Client: The target is a carrier domain-containing protein from Streptomyces.

Its sequence is: MNHTQASSASPLGGTDREAAAGRPAAGAVTGWVVAFLAEILDISPDEIDPTTPLDELGVDSATTLVLCAGLAARFGIPVRPRDVLDHFTADALGRHLAAALPAGV

The starting nanobody, numbered sequentially like the target, is: EVQLVESGGGVVQPGRSLRLSCAASGFTLSDYEIHWVRQAPGKGLEWIGNINSGGSTKYNPSLKSLVTISRDDSTNTLYLQMNSLRAEDTAIYYCARMADEDDPVEDGYYWGKGTLVTVSS

This is the structural model for those sequences.
């Protein structure tokens, strides 16, 4: 299994530059996805491992649609059911949404 | 072929009521959980609620006092009753069902074409 070291480039990203650009880091988006899942599922965010498949967390067809609606509202971009179903962990979904933010994808 | 067809939309005045229909073909509604969802112009999807195979309903808490979902198994038709309509209820209304794992559906859900409701004085 390949071992990847953490990058020595600013892991926090330029402090004021992030605020100016308006694009959150992928880790921050994943954190928002975890927080929202915790709220929808009525569980502690600490119970959510971001690499756990969403169906193993209890996400069903209703929760998928609620996620789409809530995430679209929070990030101001369209979120389709396919976006959730194709990126079926909080981590994968967070990375997907972060890449789409302000880029217009 | 699985199809969902919404109808009953139109222009209504604020404060009025409206009932939407969703006719299903190619499957039995009472075998699946069916959702009502809406999309206001320029906005994302908003989940309204659902009805499960056993007939139990769940609703978006922000809409719960305004909507009722029901199903007529003899006609394979789902209904959305909306009361005390407001301008912000203007949207395209869809019924939706999650696709089975092996179904060749692009976004993972079967959707109708939608029915437009415009609430305008």
């Amino acid at each position: 299994m390949n071992h990847t070291q953490a990058s020595s480039a600013s892991p926090l990203g330029g402090t004021d530059r992030e605020a100016a650009a308006g694009r959150p880091a992928a880790g921050a988006v994943t954190g928002w996805v975890v927080a929202f899942l915790a709220e929808i599922l009525d569980i502690s965010p600490d119970e959510i491992d971001p690499t756990t498949p969403l169906d193993e967390l209890g996400v069903d067809s209703a929760t998928t649609l609620v996620l789409c609606a809530g995430l679209a509202a929070r990030f101001g971009i369209p979120v389709r059911p396919r976006d959730v179903l194709d990126h079926f962990t909080a981590d994968a979904l967070g990375r997907h949404l972060a890449a789409a933010l302000p880029a217009g994808v | 072929e699985v199809q969902l067809v919404e109808s009953g939309g139109g222009v209504v005045q604020p404060g009025r009521s409206l009932r939407l229909s969703c006719a299903a073909s190619g499957f039995t509604l009472s075998d699946y959980e069916i959702h009502w969802v809406r999309q206001a112009p320029g906005k994302g999807l908003e989940w309204i609620g659902n009805i499960n195979s056993g007939g139990s309903t769940k609703y978006n808490p922000s809409l719960k006092s305004l909507v009722t979902i029901s199903r007529d198994d003899s006609t394979n038709t789902l209904y959305l009753q909306m009361n005390s309509l407001r301008a912000e209820d203007t949207a395209i209304y869809y019924c939706a069902r999650m696709a089975d794992e092996d179904d060749p559906v692009e976004d993972g859900y079967y959707w109708g074409k939608g029915t437009l409701v415009t609430v305008s004085s």

Consultant: Every structure here, and every gain, loss or lack of change, is a computational estimate rather than a measurement.

Client: Is the binder predicted to attach better after histidine 35 to asparagine, glutamate 106 to glutamine and glycine 108 to tryptophan?

Consultant: His35, in the binder's CDR1 loop, hydrogen-bonds to target Ser61 and rests against it, Ala62 and Leu65. In CDR3, Glu106 grazes target Arg82, and Gly108 grazes Leu85. The mutant is predicted to attach far less well, with no reliable bound arrangement. Losing the histidine's contacts may matter, but the mutations cannot be separated.

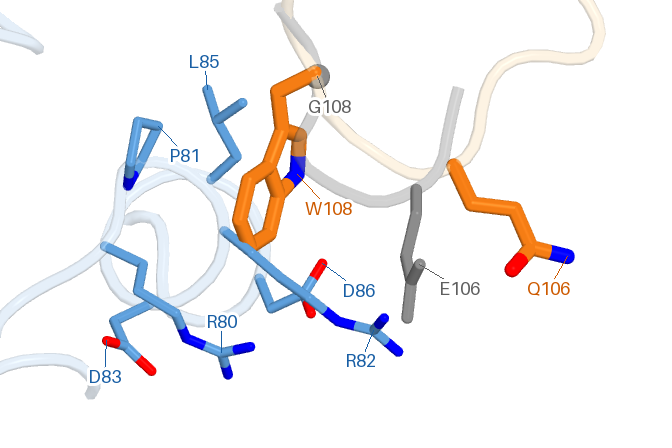
Glycine 108 to tryptophan and glutamate 106 to glutamine are overlaid on the earlier pose near target Arg82 and Leu85, with old side chains gray, new ones orange and target residues blue. Only one of the repeated predictions is pictured each time, with dashes for its possible hydrogen bonds; the text follows the consensus of the predictions, so the two can differ.

Client: Would glutamate 106 to aspartate, aspartate 107 to glycine and glycine 108 to leucine tighten or loosen the starting design's predicted grip?

Consultant: This CDR3 stretch only brushes target Pro81, Arg82 and Leu85. The modelled grip loosens greatly, and no convincing pose emerges. Such light contacts hardly explain that; moving a flexible glycine may reshape the loop.

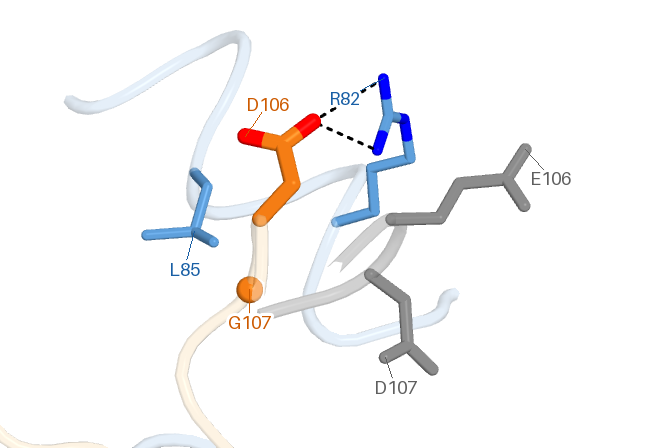
Aspartate 107 to glycine and glutamate 106 to aspartate appear beside target Arg82 and Leu85.

Client: Is a mutant with isoleucine 34 to valine, methionine 98 to glutamine and tyrosine 109 to phenylalanine predicted to bind better or worse?

Consultant: Ile34 in CDR1 has no lasting target contact. In CDR3, Met98 lies against target Ser61 and Leu85, while Tyr109 meets Ser61, Thr64, Leu65 and Pro81 and hydrogen-bonds to Ser61's backbone. Predicted binding is better, so this becomes the baseline for further mutations. The binder shifts, Gln98 retains only the Ser61 contact, and Phe109 keeps the ring's packing without the hydrogen bond. Phenylalanine may suit this partly nonpolar patch, though no single mutation can take the credit.

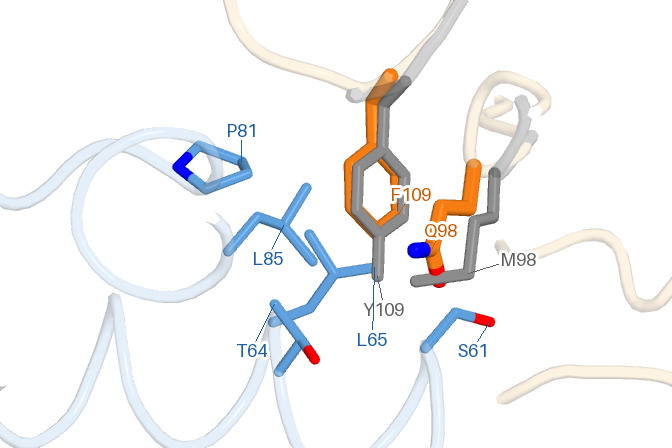
Tyrosine 109 to phenylalanine and methionine 98 to glutamine appear with target Ser61, Leu65, Pro81 and Leu85.

Client: How would valine 34 to isoleucine, proline 104 to glutamate and phenylalanine 109 to tyrosine change modelled engagement?

Consultant: Neither Val34 nor CDR3's Pro104 consistently touches the target, while Phe109 covers target Ser61, Thr64, Leu65 and Pro81. Computed engagement weakens, so the baseline stays. In a shifted pose, Tyr109 regains its hydrogen bond but loses Thr64, and binder Asp107 meets target Arg80. The hydroxyl may cost more in fit than its bond repays, though it is not the only change.

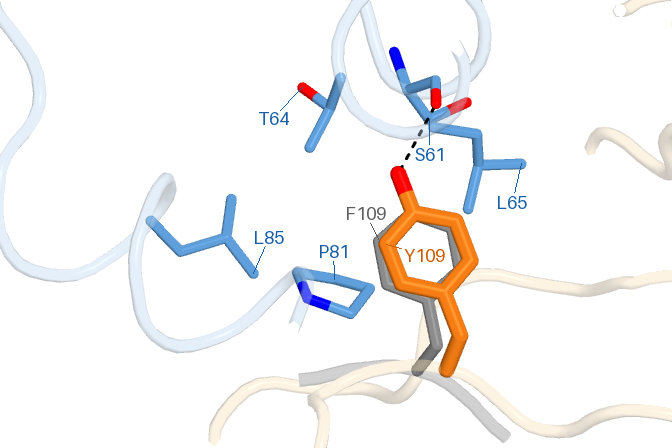
Phenylalanine 109 to tyrosine is shown among target Ser61, Thr64, Leu65 and Pro81.

Client: Is expected attachment better after aspartate 31 to asparagine, proline 104 to glutamate and glycine 108 to arginine?

Consultant: Asp31 in CDR1 and Pro104 lack stable target contacts, and Gly108 skims target Arg82 and Leu85. Yes, predicted attachment improves, and all three mutations enter the baseline. The binder repositions, with Arg108 lying against target Arg82 and Leu85 and forming a salt bridge to Asp86. Binder Gln98 also reaches Leu85, while Asn31 and Glu104 still lack stable contacts. The bridge and packing plausibly outweigh repulsion between the two arginines.

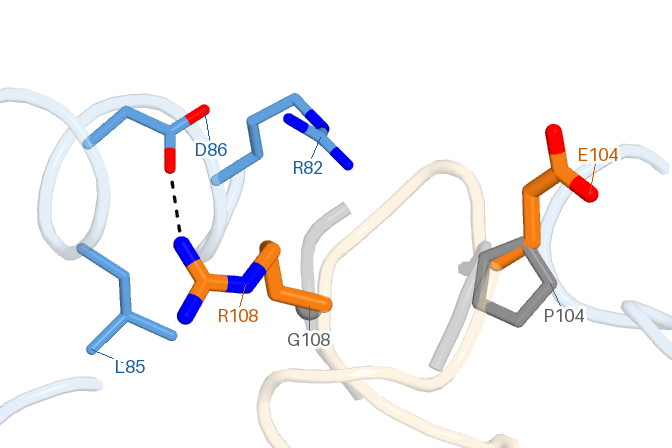
Glycine 108 to arginine and proline 104 to glutamate appear with target Arg82, Leu85 and Asp86, the old binder overlaid on the new pose.

Client: Would histidine 35 to leucine, aspartate 107 to asparagine and tyrosine 110 to phenylalanine tighten or loosen the computed grip?

Consultant: His35 holds target Ser61, Ala62 and Leu65. Asp107 now rests on target Pro81 and hydrogen-bonds to Arg82, backbone to backbone; CDR3's Tyr110 has no regular partner. The grip is expected to loosen sharply, leaving no dependable pose. Leucine cannot supply histidine's hydrogen bond, which is one possible cause.

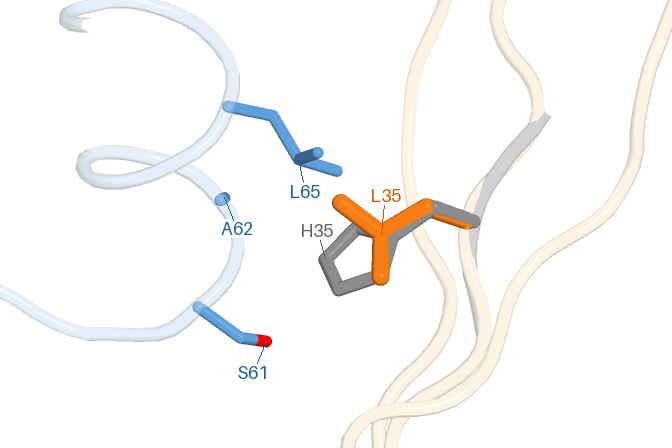
Histidine 35 to leucine is overlaid on the earlier pose beside target Ser61, Ala62 and Leu65.

Client: Is predicted binding better or worse with aspartate 107 to asparagine, arginine 108 to glycine and phenylalanine 109 to tyrosine?

Consultant: Asp107 meets target Pro81 and Arg82, Arg108 bridges to Asp86, and Phe109 now touches Ser61, Leu65, Pro81 and Leu85. Modelled binding is far worse than the baseline's. No pose is trustworthy, perhaps because three adjacent contact residues change together.

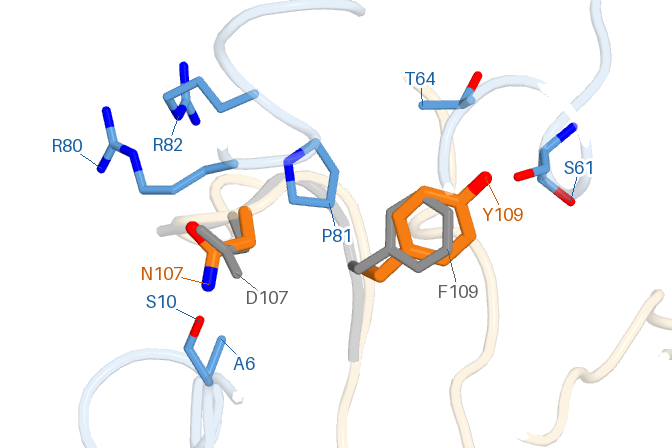
Phenylalanine 109 to tyrosine and aspartate 107 to asparagine are overlaid on the earlier pose near target Ser61, Pro81 and Arg82.

Client: How does computed engagement respond to glutamine 98 to glutamate, glutamate 106 to aspartate and aspartate 107 to asparagine?

Consultant: Gln98 sits against target Ser61 and Leu85, while Glu106 and Asp107 have backbone hydrogen bonds with target Arg82. Predicted engagement weakens greatly, and the binder's placement is uncertain. These mutations look conservative, but they rearrange CDR3's charges and could put an acid beside nonpolar Leu85.

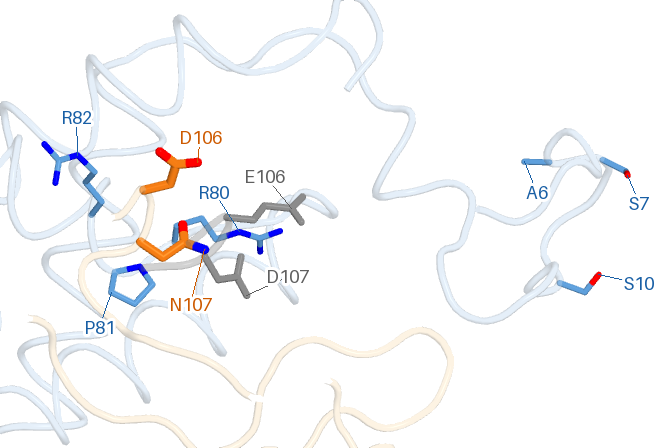
Aspartate 107 to asparagine and glutamate 106 to aspartate appear near target Arg80, Pro81 and Arg82.

Client: Is the binder expected to attach better after glutamate 33 to aspartate alone?

Consultant: Glu33 in CDR1 hydrogen-bonds to target Ser61 but lies near the target's likewise negative Asp60. Yes, it is predicted to attach better, and this becomes the baseline. Asp33 only grazes Ser61, without the hydrogen bond or the close approach to Asp60. The shorter side chain probably relieves enough repulsion to cover the lost bond.

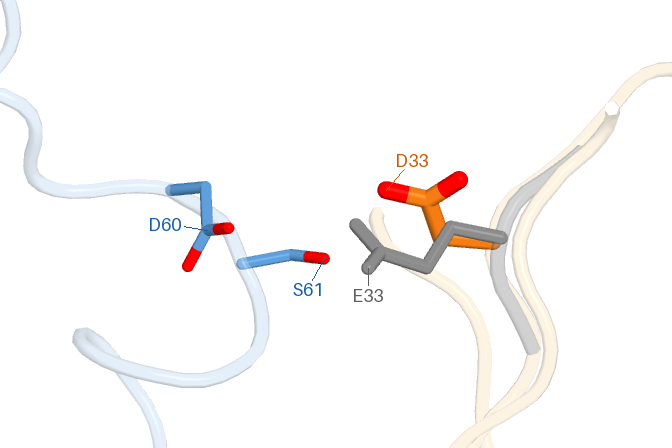
Glutamate 33 to aspartate is shown beside target Asp60 and Ser61.

Client: Would glutamine 98 to methionine, aspartate 107 to asparagine and phenylalanine 109 to tyrosine tighten or loosen the modelled hold?

Consultant: Gln98 and Phe109 both touch target Ser61 and Leu85, and Asp107 meets Pro81 and Arg82. The computed hold is much looser, with no credible pose. Met98 and Tyr109 are accommodated in the starting design, so suspicion falls on Asn107, without proof.

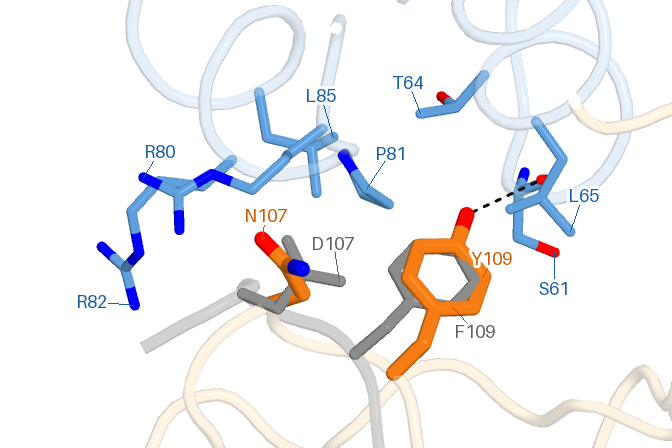
Phenylalanine 109 to tyrosine and aspartate 107 to asparagine appear with target Ser61, Leu65, Pro81 and Arg82.

Client: Is the glutamine 98 to histidine mutant expected to bind better or worse than the baseline?

Consultant: Gln98 spans target Ser61 and Leu85. Predicted binding is far worse. His98 merely brushes Ser61; elsewhere, binder Glu106 loses its backbone hydrogen bond to target Arg82, and Phe109 loses target Leu85. A rigid ring seems to unsettle the loop where flexible glutamine or methionine fits.

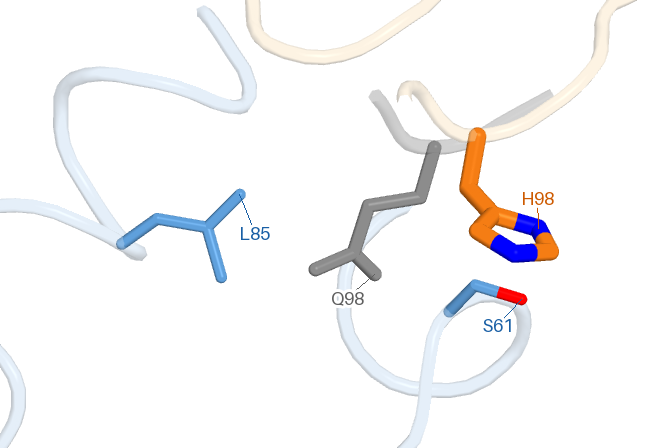
Glutamine 98 to histidine is shown with target Ser61 and Leu85.

Client: How would threonine 28 to serine, glutamine 98 to glutamate and arginine 108 to glycine affect predicted engagement?

Consultant: Thr28 in CDR1 has no persistent contact. Gln98 touches target Ser61 and Leu85, and Arg108 holds Arg82, Leu85 and Asp86. Modelled engagement weakens. Glu98 keeps only Ser61, and Gly108 just skims Arg82 and Leu85. The lost salt bridge and thinner packing probably contribute.

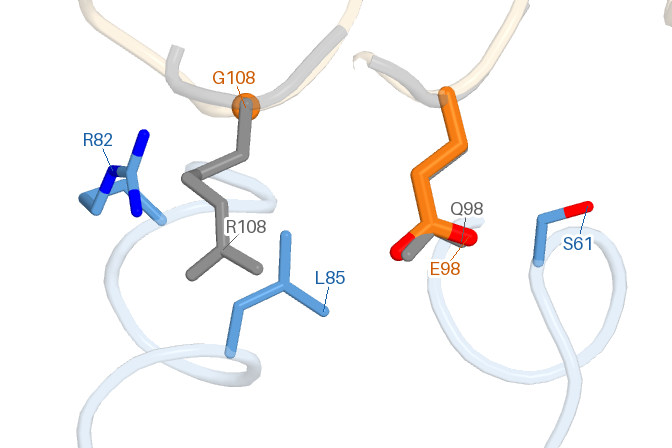
Arginine 108 to glycine and glutamine 98 to glutamate appear with target Ser61, Arg82 and Leu85, the old binder overlaid on the new pose.

Client: Does computed attachment improve with glutamate 106 to glycine, arginine 108 to serine and phenylalanine 109 to glutamine?

Consultant: In this baseline, Glu106 and Arg108 form salt bridges with target Arg80 and Asp86 respectively, and Phe109 covers the patch around target Leu65. No, expected attachment is far poorer, with no clear pose. Removing both charges and the ring likely strips away too much support.

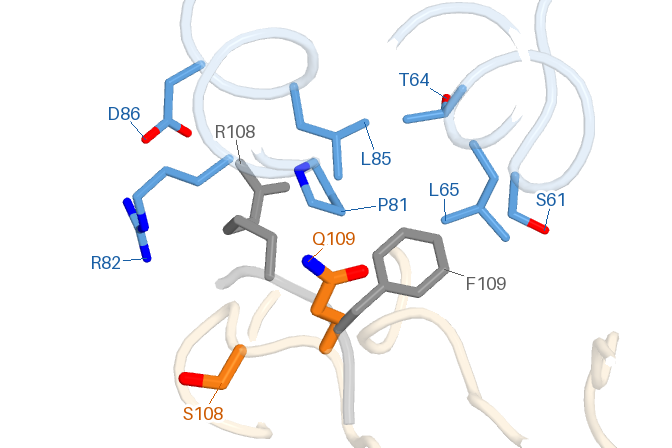
Phenylalanine 109 to glutamine and arginine 108 to serine are overlaid on the earlier pose near target Leu65, Leu85 and Asp86.

Client: Does the modelled grip tighten or loosen with glutamine 98 to glutamate, aspartate 107 to asparagine and arginine 108 to glycine?

Consultant: Together, the original residues contact target Ser61, Pro81, Arg82, Leu85 and Asp86. The predicted grip loosens severely, and no reliable arrangement appears. The earlier mutant with Glu98 and Gly108 keeps a pose, which again suggests that Asp107 matters, possibly through its charge near the target's arginines.

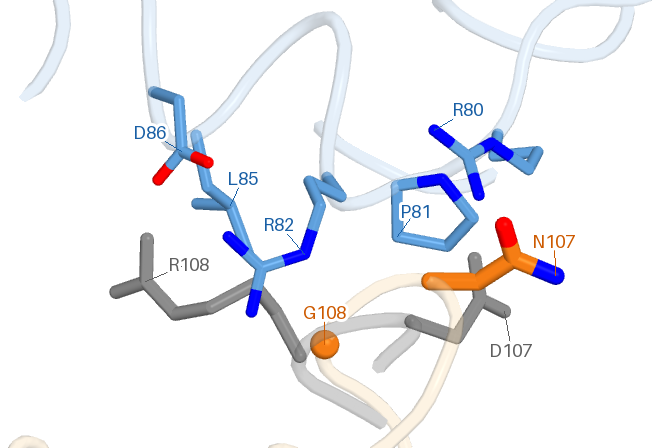
Aspartate 107 to asparagine and arginine 108 to glycine are overlaid on the earlier pose near target Pro81, Arg82 and Asp86.

Client: Is expected binding better or worse with just arginine 108 to glutamine?

Consultant: Arg108 lies along target Arg82 and Leu85 and pairs with Asp86. Computed binding is far worse. Gln108 keeps Leu85 and hydrogen-bonds to Asp86, but loses the salt bridge and the Arg82 packing. Arginine's charge and reach both seem useful, although the contacts do not explain why one mutant with glycine here suffers less.

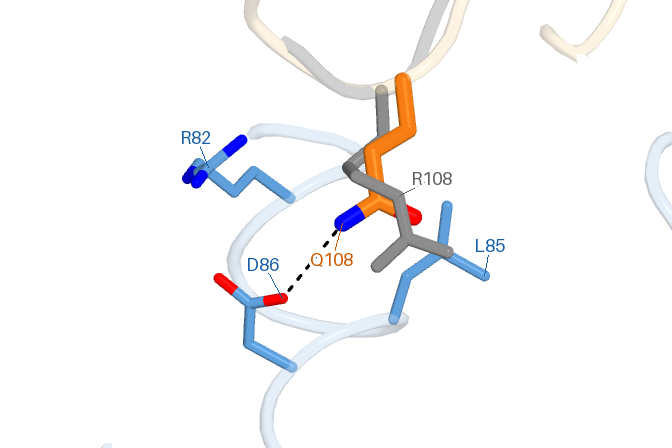
Arginine 108 to glutamine is shown beside target Arg82, Leu85 and Asp86.

Client: How would histidine 35 to leucine, asparagine 50 to phenylalanine and aspartate 107 to tryptophan change computed engagement?

Consultant: His35 bonds to target Ser61, Asn50 in CDR2 grazes Ala62, and Asp107 meets Pro81 and Arg82. Engagement is predicted to weaken greatly, without a dependable pose. Lost polar interactions or crowding by two large rings could be responsible.

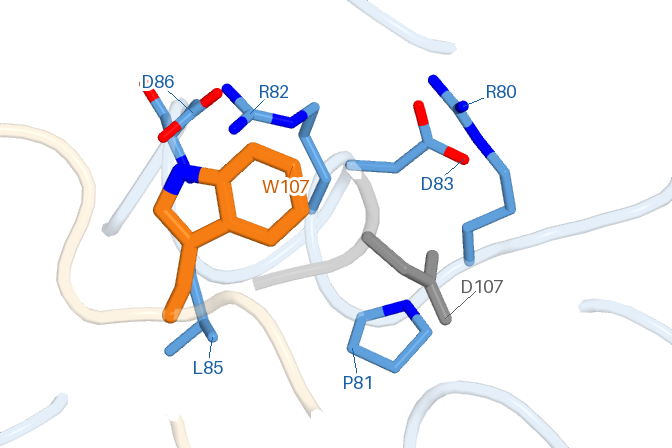
Aspartate 107 to tryptophan is overlaid on the earlier pose near target Arg80, Pro81 and Arg82.

Client: Would phenylalanine 109 to threonine tighten or loosen the predicted grip?

Consultant: Phe109 nestles among target Ser61, Leu65, Pro81 and Leu85. The modelled grip loosens drastically, and this mutation alone leaves no convincing pose. Threonine is probably too small to span a patch that either aromatic ring can cover.

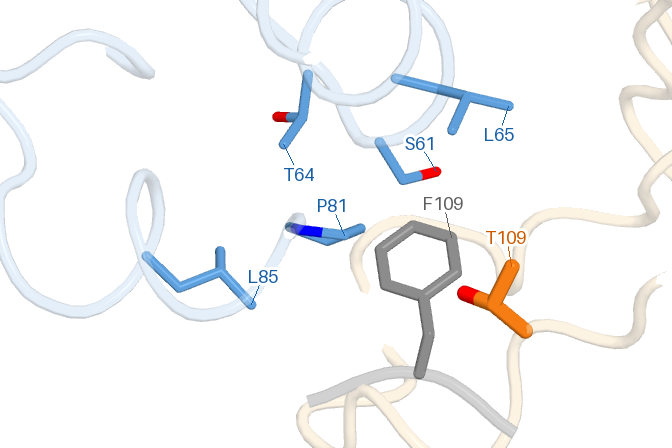
Phenylalanine 109 to threonine appears among target Ser61, Leu65, Pro81 and Leu85.

Client: Which design comes out best overall?

Consultant: The baseline carrying Asn31, Asp33, Val34, Gln98, Glu104, Arg108 and Phe109. It is predicted to bind far better than the start, with a confidently modelled interface.

Its sequence is: EVQLVESGGGVVQPGRSLRLSCAASGFTLSNYDVHWVRQAPGKGLEWIGNINSGGSTKYNPSLKSLVTISRDDSTNTLYLQMNSLRAEDTAIYYCARQADEDDEVEDRFYWGKGTLVTVSS

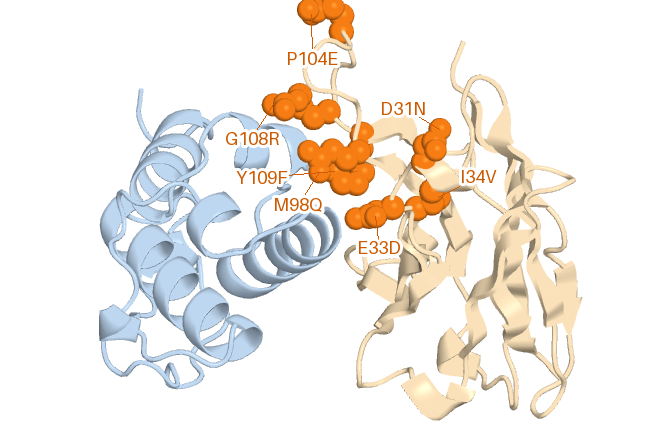
The whole complex shows the target in pale blue and the binder in pale orange, with side chains that differ from the start as orange spheres.

Client: What does this target want from a binder?

Consultant: The predictions favor aromatic packing around target Leu65, supplied by binder His35, Phe109 and framework Trp47 and Trp111, with His35 also hydrogen-bonding to target Ser61. They favor flexible glutamine at binder position 98 and the shorter aspartate at 33. Binder residues 105 to 107 hold target Arg82 through backbone hydrogen bonds, flanked by salt bridges from Glu106 to target Arg80 and from Arg108 to target Asp86.

Single mutations argue against histidine at 98, glutamine at 108 and threonine at 109. Replacing His35 or Asp107 also looks risky, though that evidence comes only from combined mutations. Overall, the predictions favor good fit and well-placed charge over simply adding hydrogen bonds.